Changing an antibody Fv against bacterial glutaredoxin

The target is a bacterial glutaredoxin: MPKAEVKIYTTDYCPYCKKAKSLLASKGLKYEEIDITNDPDTRSKLVQMTGRNTVPQIFINSKHIGGYTDLERDNMSGHLDLLLNEQESES

The starting Fv, with its heavy chain (HC) and light chain (LC) each numbered sequentially, is: VH: QVQLVETGGGLVQPGGSLRLSCEASEIPLSTYDMTWVRQAPGKGLEWVSLIEDDGEKYLSDSLKGRFTVSRDNSKNTMNLEMNSLRAGDTAVYYCARIHVFSPDDGNVWGQGTTVTVSS VL: AIQLTQSPSSLSASVGDRVTITCQATHDLFIGDNWYQQKPGKAPKLLIYDASPLQTGVPSRFSGSGFGTTFTFTISSLQPEDIATYFCHQELDNNEIFGPGTKVEIK

Folding the sequences together gives this model.
């Protein structure tokens, strides 16, 4: 069973996208990067799904975490580790 | 209060060299992205260089080969080495923390240091 | 290359007037813009980040809006202390992009 399923929506030249990917990698997480730089349909769908007009947008096990500052807040509070431990227990 | 102070500016001949320093108070520079921005007299803001928290360095394409950015963590300083200076390098040079990583971070600029390249 | 433009390049208005400055980006990076105020001889001061939120301590007469490639900065009632040059800006992953600035003067 793979560990947690992580998706991150990004554009080119986005500094917080780079920071978010670095944070995920520091936790040993493999993630699917969805580059929407030239993809207006996916941008519109992302806005409908999240209510957010920005990247990055991070999903873990289909749960919307938010952007980089949301991910960092979850990391600093230990909530991110709890999410990852839940997935490991289920596998 | 977080403060950034630039030093090392002055009058220099074309072809000369100068070293600018940015000293930070109350924050370790190694935990932030740090930026040099310059402003020629009467002109707009021009990005010069970035050094990321992980140590990766970026310079404006027009300045590569003449300028070098570095960080000295033991002194908590960011430095800009400027070589082969030209009249077009005359500017106020600012150091800044522009990228904000948490709600408690602030956007911070130094007061700038003036470099004048004149024969 | 990614660039920002601003319009107008300069303007002159009376105290109490509404002032609007537009910033255009060449690329839609799905990020907001920032707005700086700079007075002569001073460092830039951040007023607005991520298109609309005000930096702490910034008067409510300042506002920003926009997304995609078009961003707007507004002073609802111009005051004498608002004489300055205003820059839009976007953060990029390995550099910074500034607009050319808009000089605001009082008539």
């Amino acid at each position: 069973m793979p560990k947690a399923e992580v998706k991150i929506y990004t554009t080119d030249y986005c500094p917080y996208c780079k920071k978010a990917k670095s944070l995920l990698a520091s936790k040993g997480l493999k993630y699917e990067e969805i580059d929407i730089t030239n993809d207006p349909d996916t941008r519109s769908k992302l806005v409908q799904m999240t209510g957010r007009n920005t990247v990055p947008q991070i999903f873990i096990n289909s749960k919307h975490i938010g952007g980089y500052t949301d991910l960092e807040r979850d990391n600093m509070s230990g909530h991110l580790d709890l999410l990852l431990n839940e997935q490991e227990s289920e596998s | 209060q977080v403060q950034l102070v630039e030093t090392g500016g002055g009058l220099v001949q074309p072809g000369g060299s100068l070293r600018l320093s940015c000293e930070a108070s109350e924050i370790p520079l190694s935990t932030y992205d740090m930026t040099w921005v310059r402003q020629a007299p009467g002109k707009g803001l021009e990005w010069v260089s970035l050094i990321e928290d992980d140590g990766e360095k970026y310079l404006s394409d027009s300045l590569k080969g003449r300028f070098t950015v570095s960080r000295d963590n033991s002194k908590n300083t960011m430095n800009l080495e400027m070589n082969s200076l030209r009249a077009g390098d005359t500017a106020v040079y600012y150091c800044a923390r522009i990228h904000v990583f948490s709600p408690d971070d602030g956007n911070v600029w130094g007061q700038g240091t003036t470099v004048t390249v004149s024969s | 290359a990614i660039q920002l433009t601003q319009s107008p390049s300069s303007l002159s208005a009376s105290v109490g007037d509404r002032v609007t400055i537009t910033c255009q980006a060449t690329h839609d990076l799905f990020i907001g813009d920032n707005w700086y105020q700079q007075k002569p001889g001073k460092a830039p001061k951040l007023l607005i980040y991520d298109a609309s939120p005000l930096q702490t301590g910034v008067p409510s007469r300042f506002s920003g809006s926009g997304f995609g490639t078009t961003f707007t900065f507004t002073i609802s009632s111009l005051q004498p202390e608002d004489i300055a040059t205003y820059f839009c800006h976007q953060e990029l992953d390995n550099n910074e992009i500034f607009g050319p600035g808009t000089k605001v003067e009082i008539k």

Every structure and outcome here reflects a computational model's reading of the interface, with nothing measured at the bench.

The first mutant is HC H99F with LC D28G/I31F. LC D28 forms a salt bridge and a backbone hydrogen bond with target R43, while HC H99 grazes target P15 and Y16, and LC I31 grazes target V55. The changes are predicted to diminish binding sharply. No reliable pose emerges, so contacts cannot explain why.

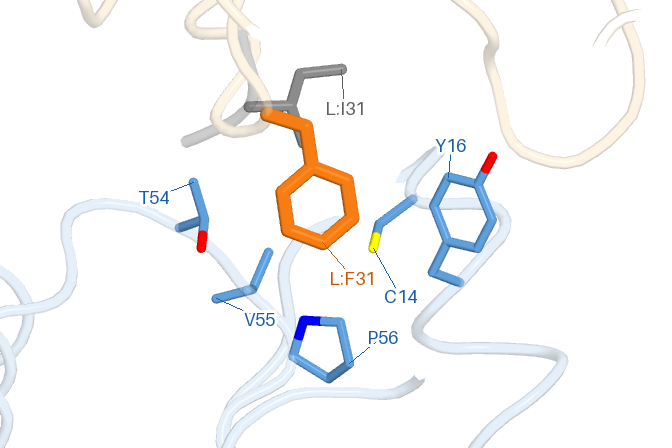
LC I31F is overlaid on the parent pose near target C14, T54 and V55, with the old side chain gray, the new one orange and target residues blue. In every panel, a dashed line is a polar contact in that particular model; the text follows the consensus of the predictions, so the two can differ.

Next comes HC Y58S/V100D with LC D28S. The old residues hydrogen bond to target K18, Y16 and R43, respectively. This too is predicted to diminish binding greatly, leaving no trustworthy pose to interpret. The starting design remains the parent sequence.

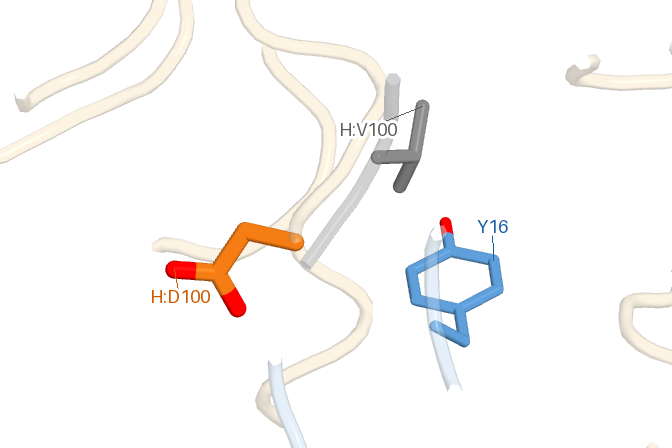
HC V100D is shown beside target Y16.

In LC I31L/D93F, the isoleucine only brushes target V55, while the aspartate rests on target Y13 and pairs with its backbone. The mutant is predicted to boost binding and becomes the parent sequence. LC F93 keeps those contacts and reaches target K18, LC L31 meets target P15, and HC D54 gains a salt bridge to target K18. Better nonpolar coverage of this patch may be responsible.

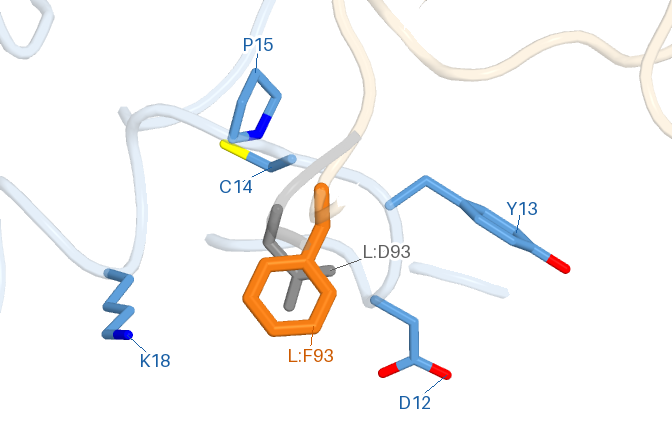
LC D93F is shown with target Y13, P15 and K18.

HC F101M comes with LC F30M/P53R. HC F101 lies against target Y16, K19 and Y68, LC F30 nestles among target I36, R43, V47 and N53 to V55, and LC P53 has no lasting contact. Together they are predicted to boost binding and are kept. LC M30 trades target V47 for T11 and retains a backbone hydrogen bond to target V55. HC M101 holds target Y16, and LC R53 stays unengaged. The flexible methionines may fit more easily than rings.

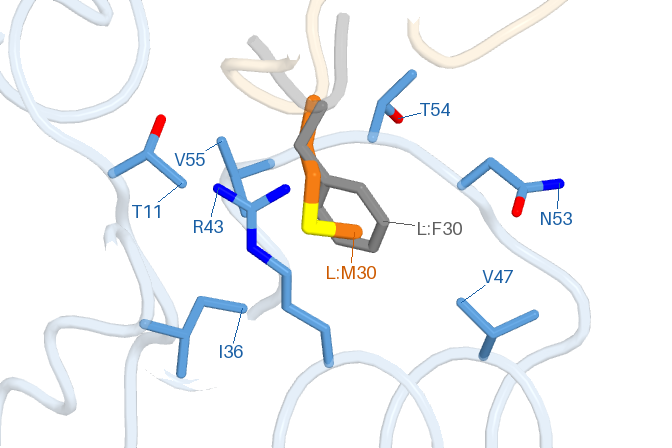
LC F30M is shown among target T11, I36, R43, V47 and V55.

HC H99R with LC G32A alters residues that skim target P15 and Y16, and target T54, respectively. The pair is predicted to boost binding and carries forward. HC R99 settles against target Y16 and HC P103 gains target R73, while LC A32 remains marginal. Arginine's reach plausibly helps, although its effect is not isolated.

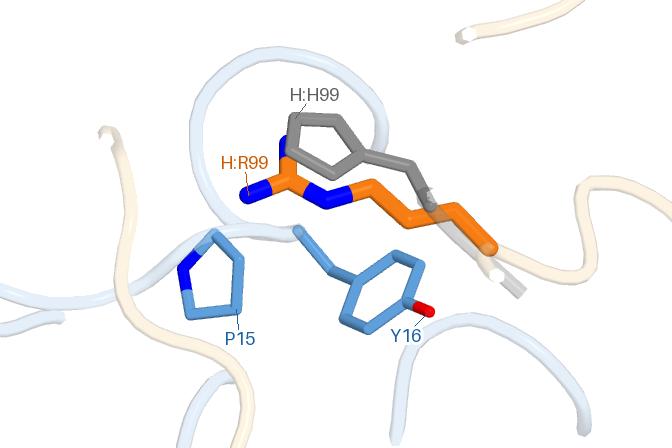
HC H99R is shown near target P15 and Y16.

HC R99L/D104N replaces that arginine on target Y16 and an aspartate just touching target M76. It is predicted to diminish binding and is dropped. HC L99 contacts target Y16 and K19, and HC N104 stays peripheral, but HC P103 loses target R73, suggesting that CDR-H3 sits less well.

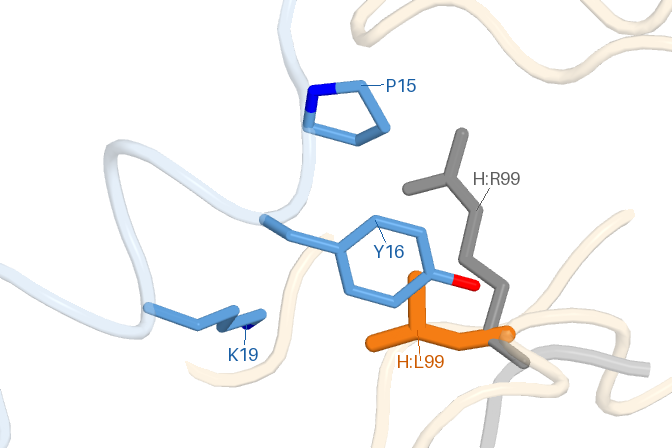
HC R99L is shown with target P15, Y16 and K19.

In LC S52D/E91D/L92F, the serine has no stable partner, the glutamate touches target P15 and hydrogen bonds to target Y16, and the leucine leans on target Y13. These changes are predicted to boost binding and join the parent sequence. LC D52 forms a salt bridge with target R52, LC D91 keeps the hydrogen bond, and LC F92 lies on target Y13. Both charge pairing and aromatic contact could contribute.

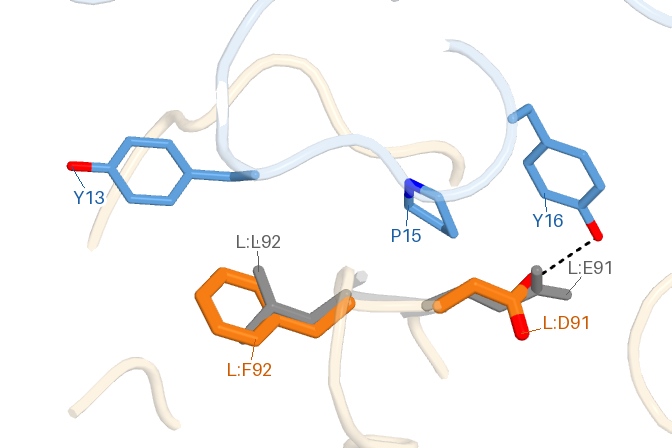
LC E91D/L92F is shown with target Y13, P15 and Y16.

HC R99Q with LC F93M changes the arginine now on target P15 and Y16, and a ring on target Y13. The combination is predicted to diminish binding and is set aside. HC Q99 exchanges target P15 for K19, and HC M101 loses its backbone hydrogen bond to target Y68. Since LC M93 preserves its contacts, the cost may lie in CDR-H3.

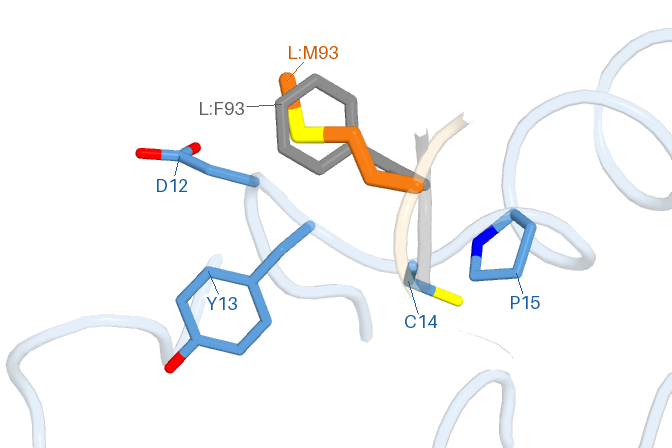
LC F93M is shown along target D12 to P15.

LC F92Q/F93M replaces both phenylalanines on target Y13. It is predicted to diminish binding, so the parent sequence stands. LC M93 keeps the backbone pairing and adds target C14 and P15, but LC Q92 hardly reaches the surface, making it the likelier culprit.

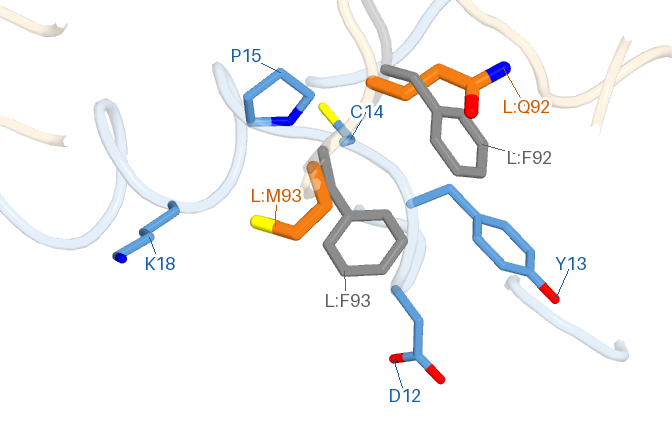
LC F92Q/F93M is shown with target Y13, C14 and P15.

HC E56D with LC D28G/D50E changes acids that form salt bridges with target K18, R43 and R52, respectively. Predicted binding is essentially unchanged, and the mutant is not adopted. HC D56 keeps its bridge, LC G28 nearly lets go of target R43, and LC E50 hydrogen bonds to target T69 instead. The LC D28 bridge therefore looks dispensable, at least in this combination.

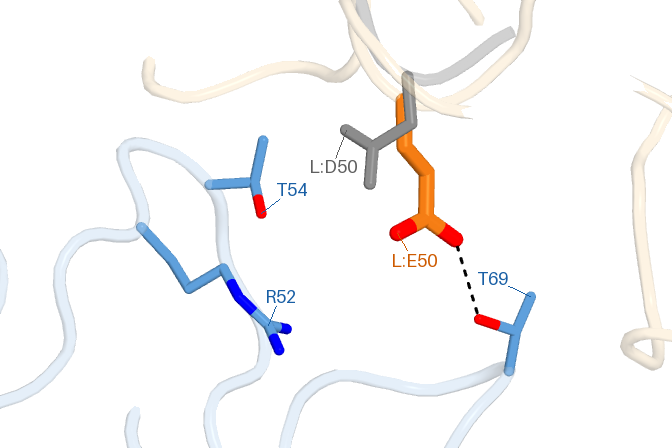
LC D50E is shown near target R52, T54 and T69.

HC V100A with LC D28Y/D50G revisits those LC acids, along with a valine that makes a backbone hydrogen bond to target Y16. This set is predicted to diminish binding severely and is discarded. HC A100 loses its bond, LC Y28 keeps only a backbone bond to target R43, and both LC G50 and LC D52 lose their hold on target R52. Loosening several sites together may explain the large drop.

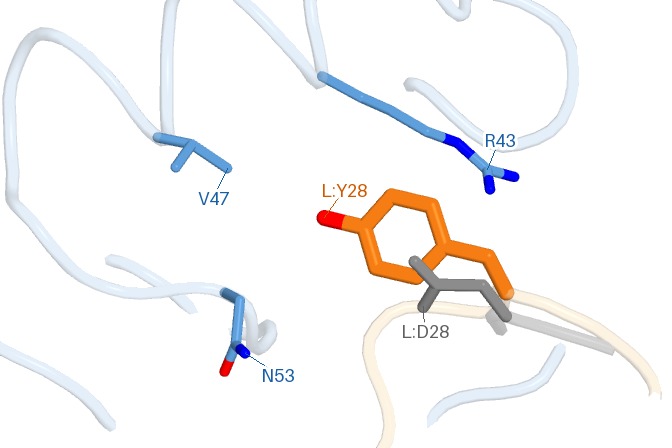
LC D28Y is shown with target R43, V47 and N53.

In HC R99E with LC L29D/F92Y, the arginine covers target P15 and Y16, and both LC residues touch target Y13. The mutant is predicted to diminish binding steeply and goes no further. The LC contacts persist, but HC E99 shifts to target K19, which loses its salt bridge with HC D53. The charge reversal may unsettle the HC loops, and an acid may suit target Y13 poorly.

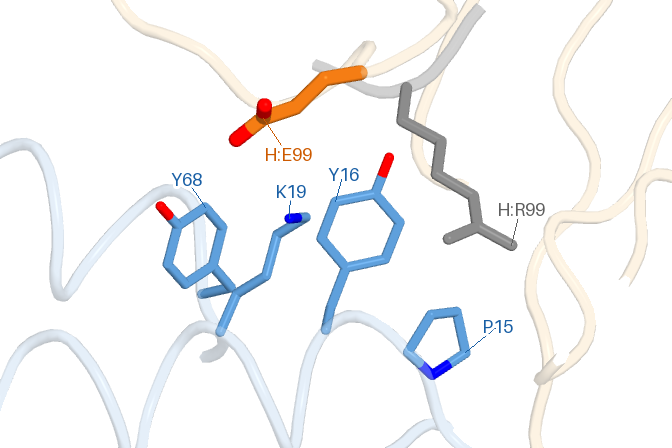
HC R99E is shown with target P15, Y16, K19 and Y68.

LC L31F/D52W/F92H alters residues resting on target Y13 and the aspartate paired with target R52. It is predicted to diminish binding and is not kept. LC F31 adds target P15, but LC W52 finds no partner and LC H92 leaves target Y13, losses that probably outweigh the gain.

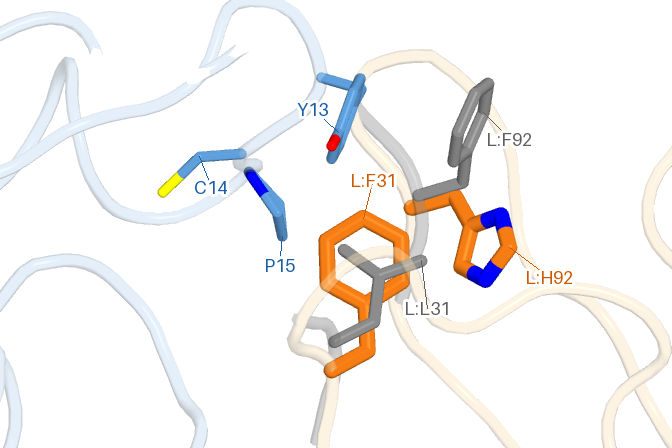
LC L31F/F92H is shown beside target Y13, C14 and P15.

HC M101K is paired with LC F92D. The methionine contacts target K19 and makes a backbone hydrogen bond to target Y68, while the phenylalanine covers target Y13. The pair is predicted to diminish binding and is rejected. HC K101 touches target Y68 without that bond, CDR-H3 loses contacts with target E72 and R73, and LC D92 only grazes target Y13 and P15. Either change could be responsible.

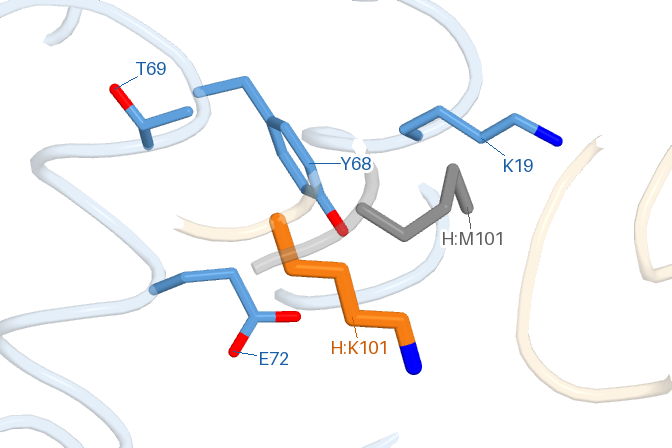
HC M101K is shown with target K19, Y68 and E72.

LC D28T/D52E changes the aspartate bound to target R43 and N53, and the one bridging to target R52. This mutant is predicted to diminish binding, leaving the parent sequence in place. LC T28 scarcely reaches target R43 and LC E52 disengages, which suggests that length matters as well as charge at LC position 52.

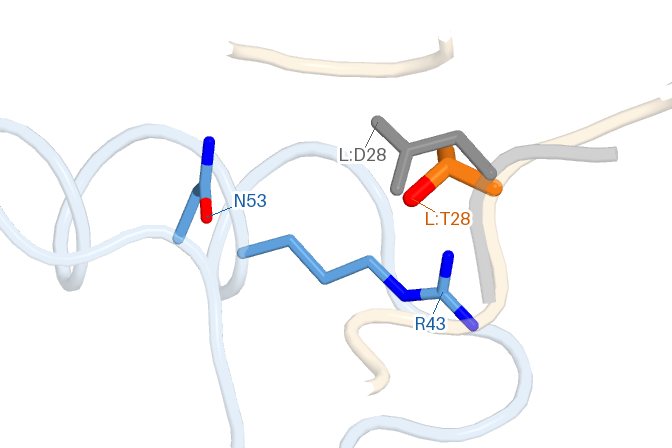
LC D28T is shown beside target R43 and N53.

HC D33Q with LC D50P replaces salt bridge partners of target K19 and R52, respectively. The changes are predicted to diminish binding drastically and are dropped. Neither new residue holds the target, and HC E52 loses its bridge to target K18. Weaker charge complementarity is a likely cause, and proline may also distort CDR-L2.

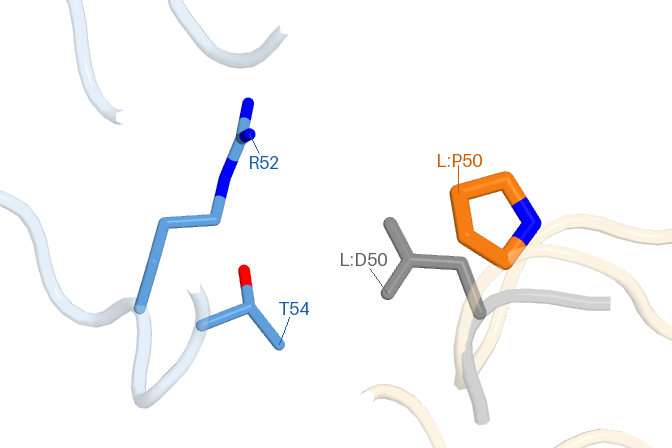
LC D50P is shown near target R52 and T54.

In LC L31F/D52G/F92L, the old leucine and phenylalanine contact target Y13, and the aspartate pairs with target R52. The mutant is predicted to diminish binding sharply and is discarded. Without a dependable pose, the structural cause remains open.

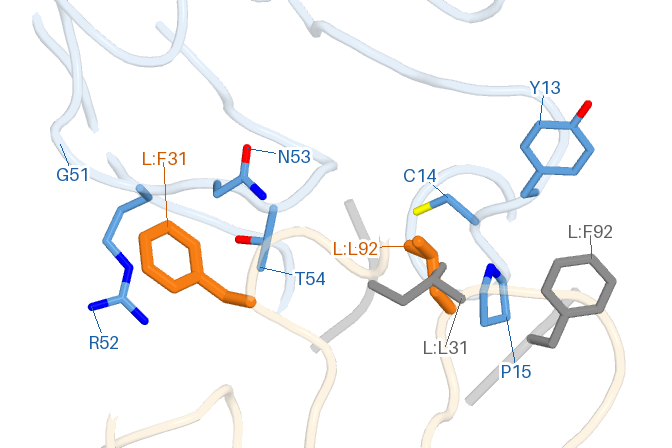
LC L31F/F92L is overlaid on the parent pose near target Y13, P15 and T54.

HC D104F with LC A51T changes an aspartate at the edge of target M76 and an alanine with no consistent contact. The pair is predicted to boost binding and is kept. HC F104 sits against target M76, a plausible hydrophobic match. LC T51 makes no steady contact, but its neighbors LC D50 and R53 now engage target T69, so either change may help.

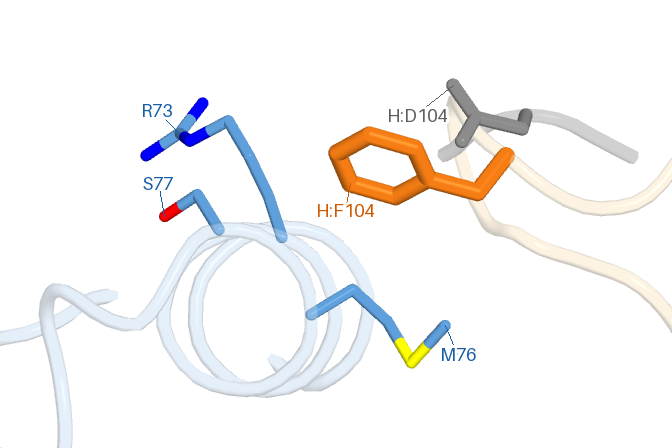
HC D104F is shown with target R73, M76 and S77.

The best design overall carries HC H99R/F101M/D104F and LC F30M/I31L/G32A/A51T/S52D/P53R/E91D/L92F/D93F. This set is predicted to boost binding greatly over the start, with a confidently modelled interface.

Its sequence is: VH: QVQLVETGGGLVQPGGSLRLSCEASEIPLSTYDMTWVRQAPGKGLEWVSLIEDDGEKYLSDSLKGRFTVSRDNSKNTMNLEMNSLRAGDTAVYYCARIRVMSPFDGNVWGQGTTVTVSS VL: AIQLTQSPSSLSASVGDRVTITCQATHDLMLADNWYQQKPGKAPKLLIYDTDRLQTGVPSRFSGSGFGTTFTFTISSLQPEDIATYFCHQDFFNNEIFGPGTKVEIK

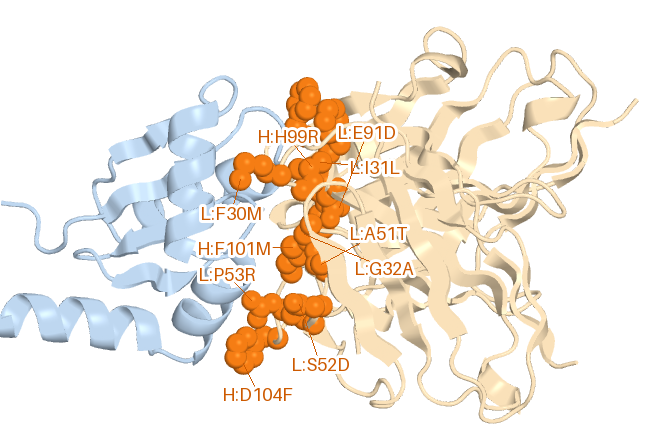
The whole final complex shows the target in pale blue and the Fv in pale orange, with side chains that differ from the start as orange spheres.

The predictions favor nonpolar coverage of target Y13 to Y16, with leucines at LC 29 and 31, phenylalanines at LC 92 and 93, and the long side chains of HC R99 and M101. LC M30 fills the patch around target I36 and V55, and HC F104 covers target M76. Backbone hydrogen bonds tie LC 30 to target V55 and LC 93 to target Y13, while an acid at LC 91 hydrogen bonds to target Y16.

Around that core, they favor acids facing basic residues: HC D33 at target K19, HC E52 and D54 at target K18 and, less strictly, LC D28 at target R43. They also lean toward an acid at LC 50 and aspartate at LC 52, although salt bridges to target R52 are not among the final model's main contacts.

Because the changes come in groups, each single-position preference is an inference. With that caveat, the predictions argue against phenylalanine at LC 31, polar replacements for LC F92, replacing HC R99 or V100, and removing the acids at HC 33, LC 50 or LC 52.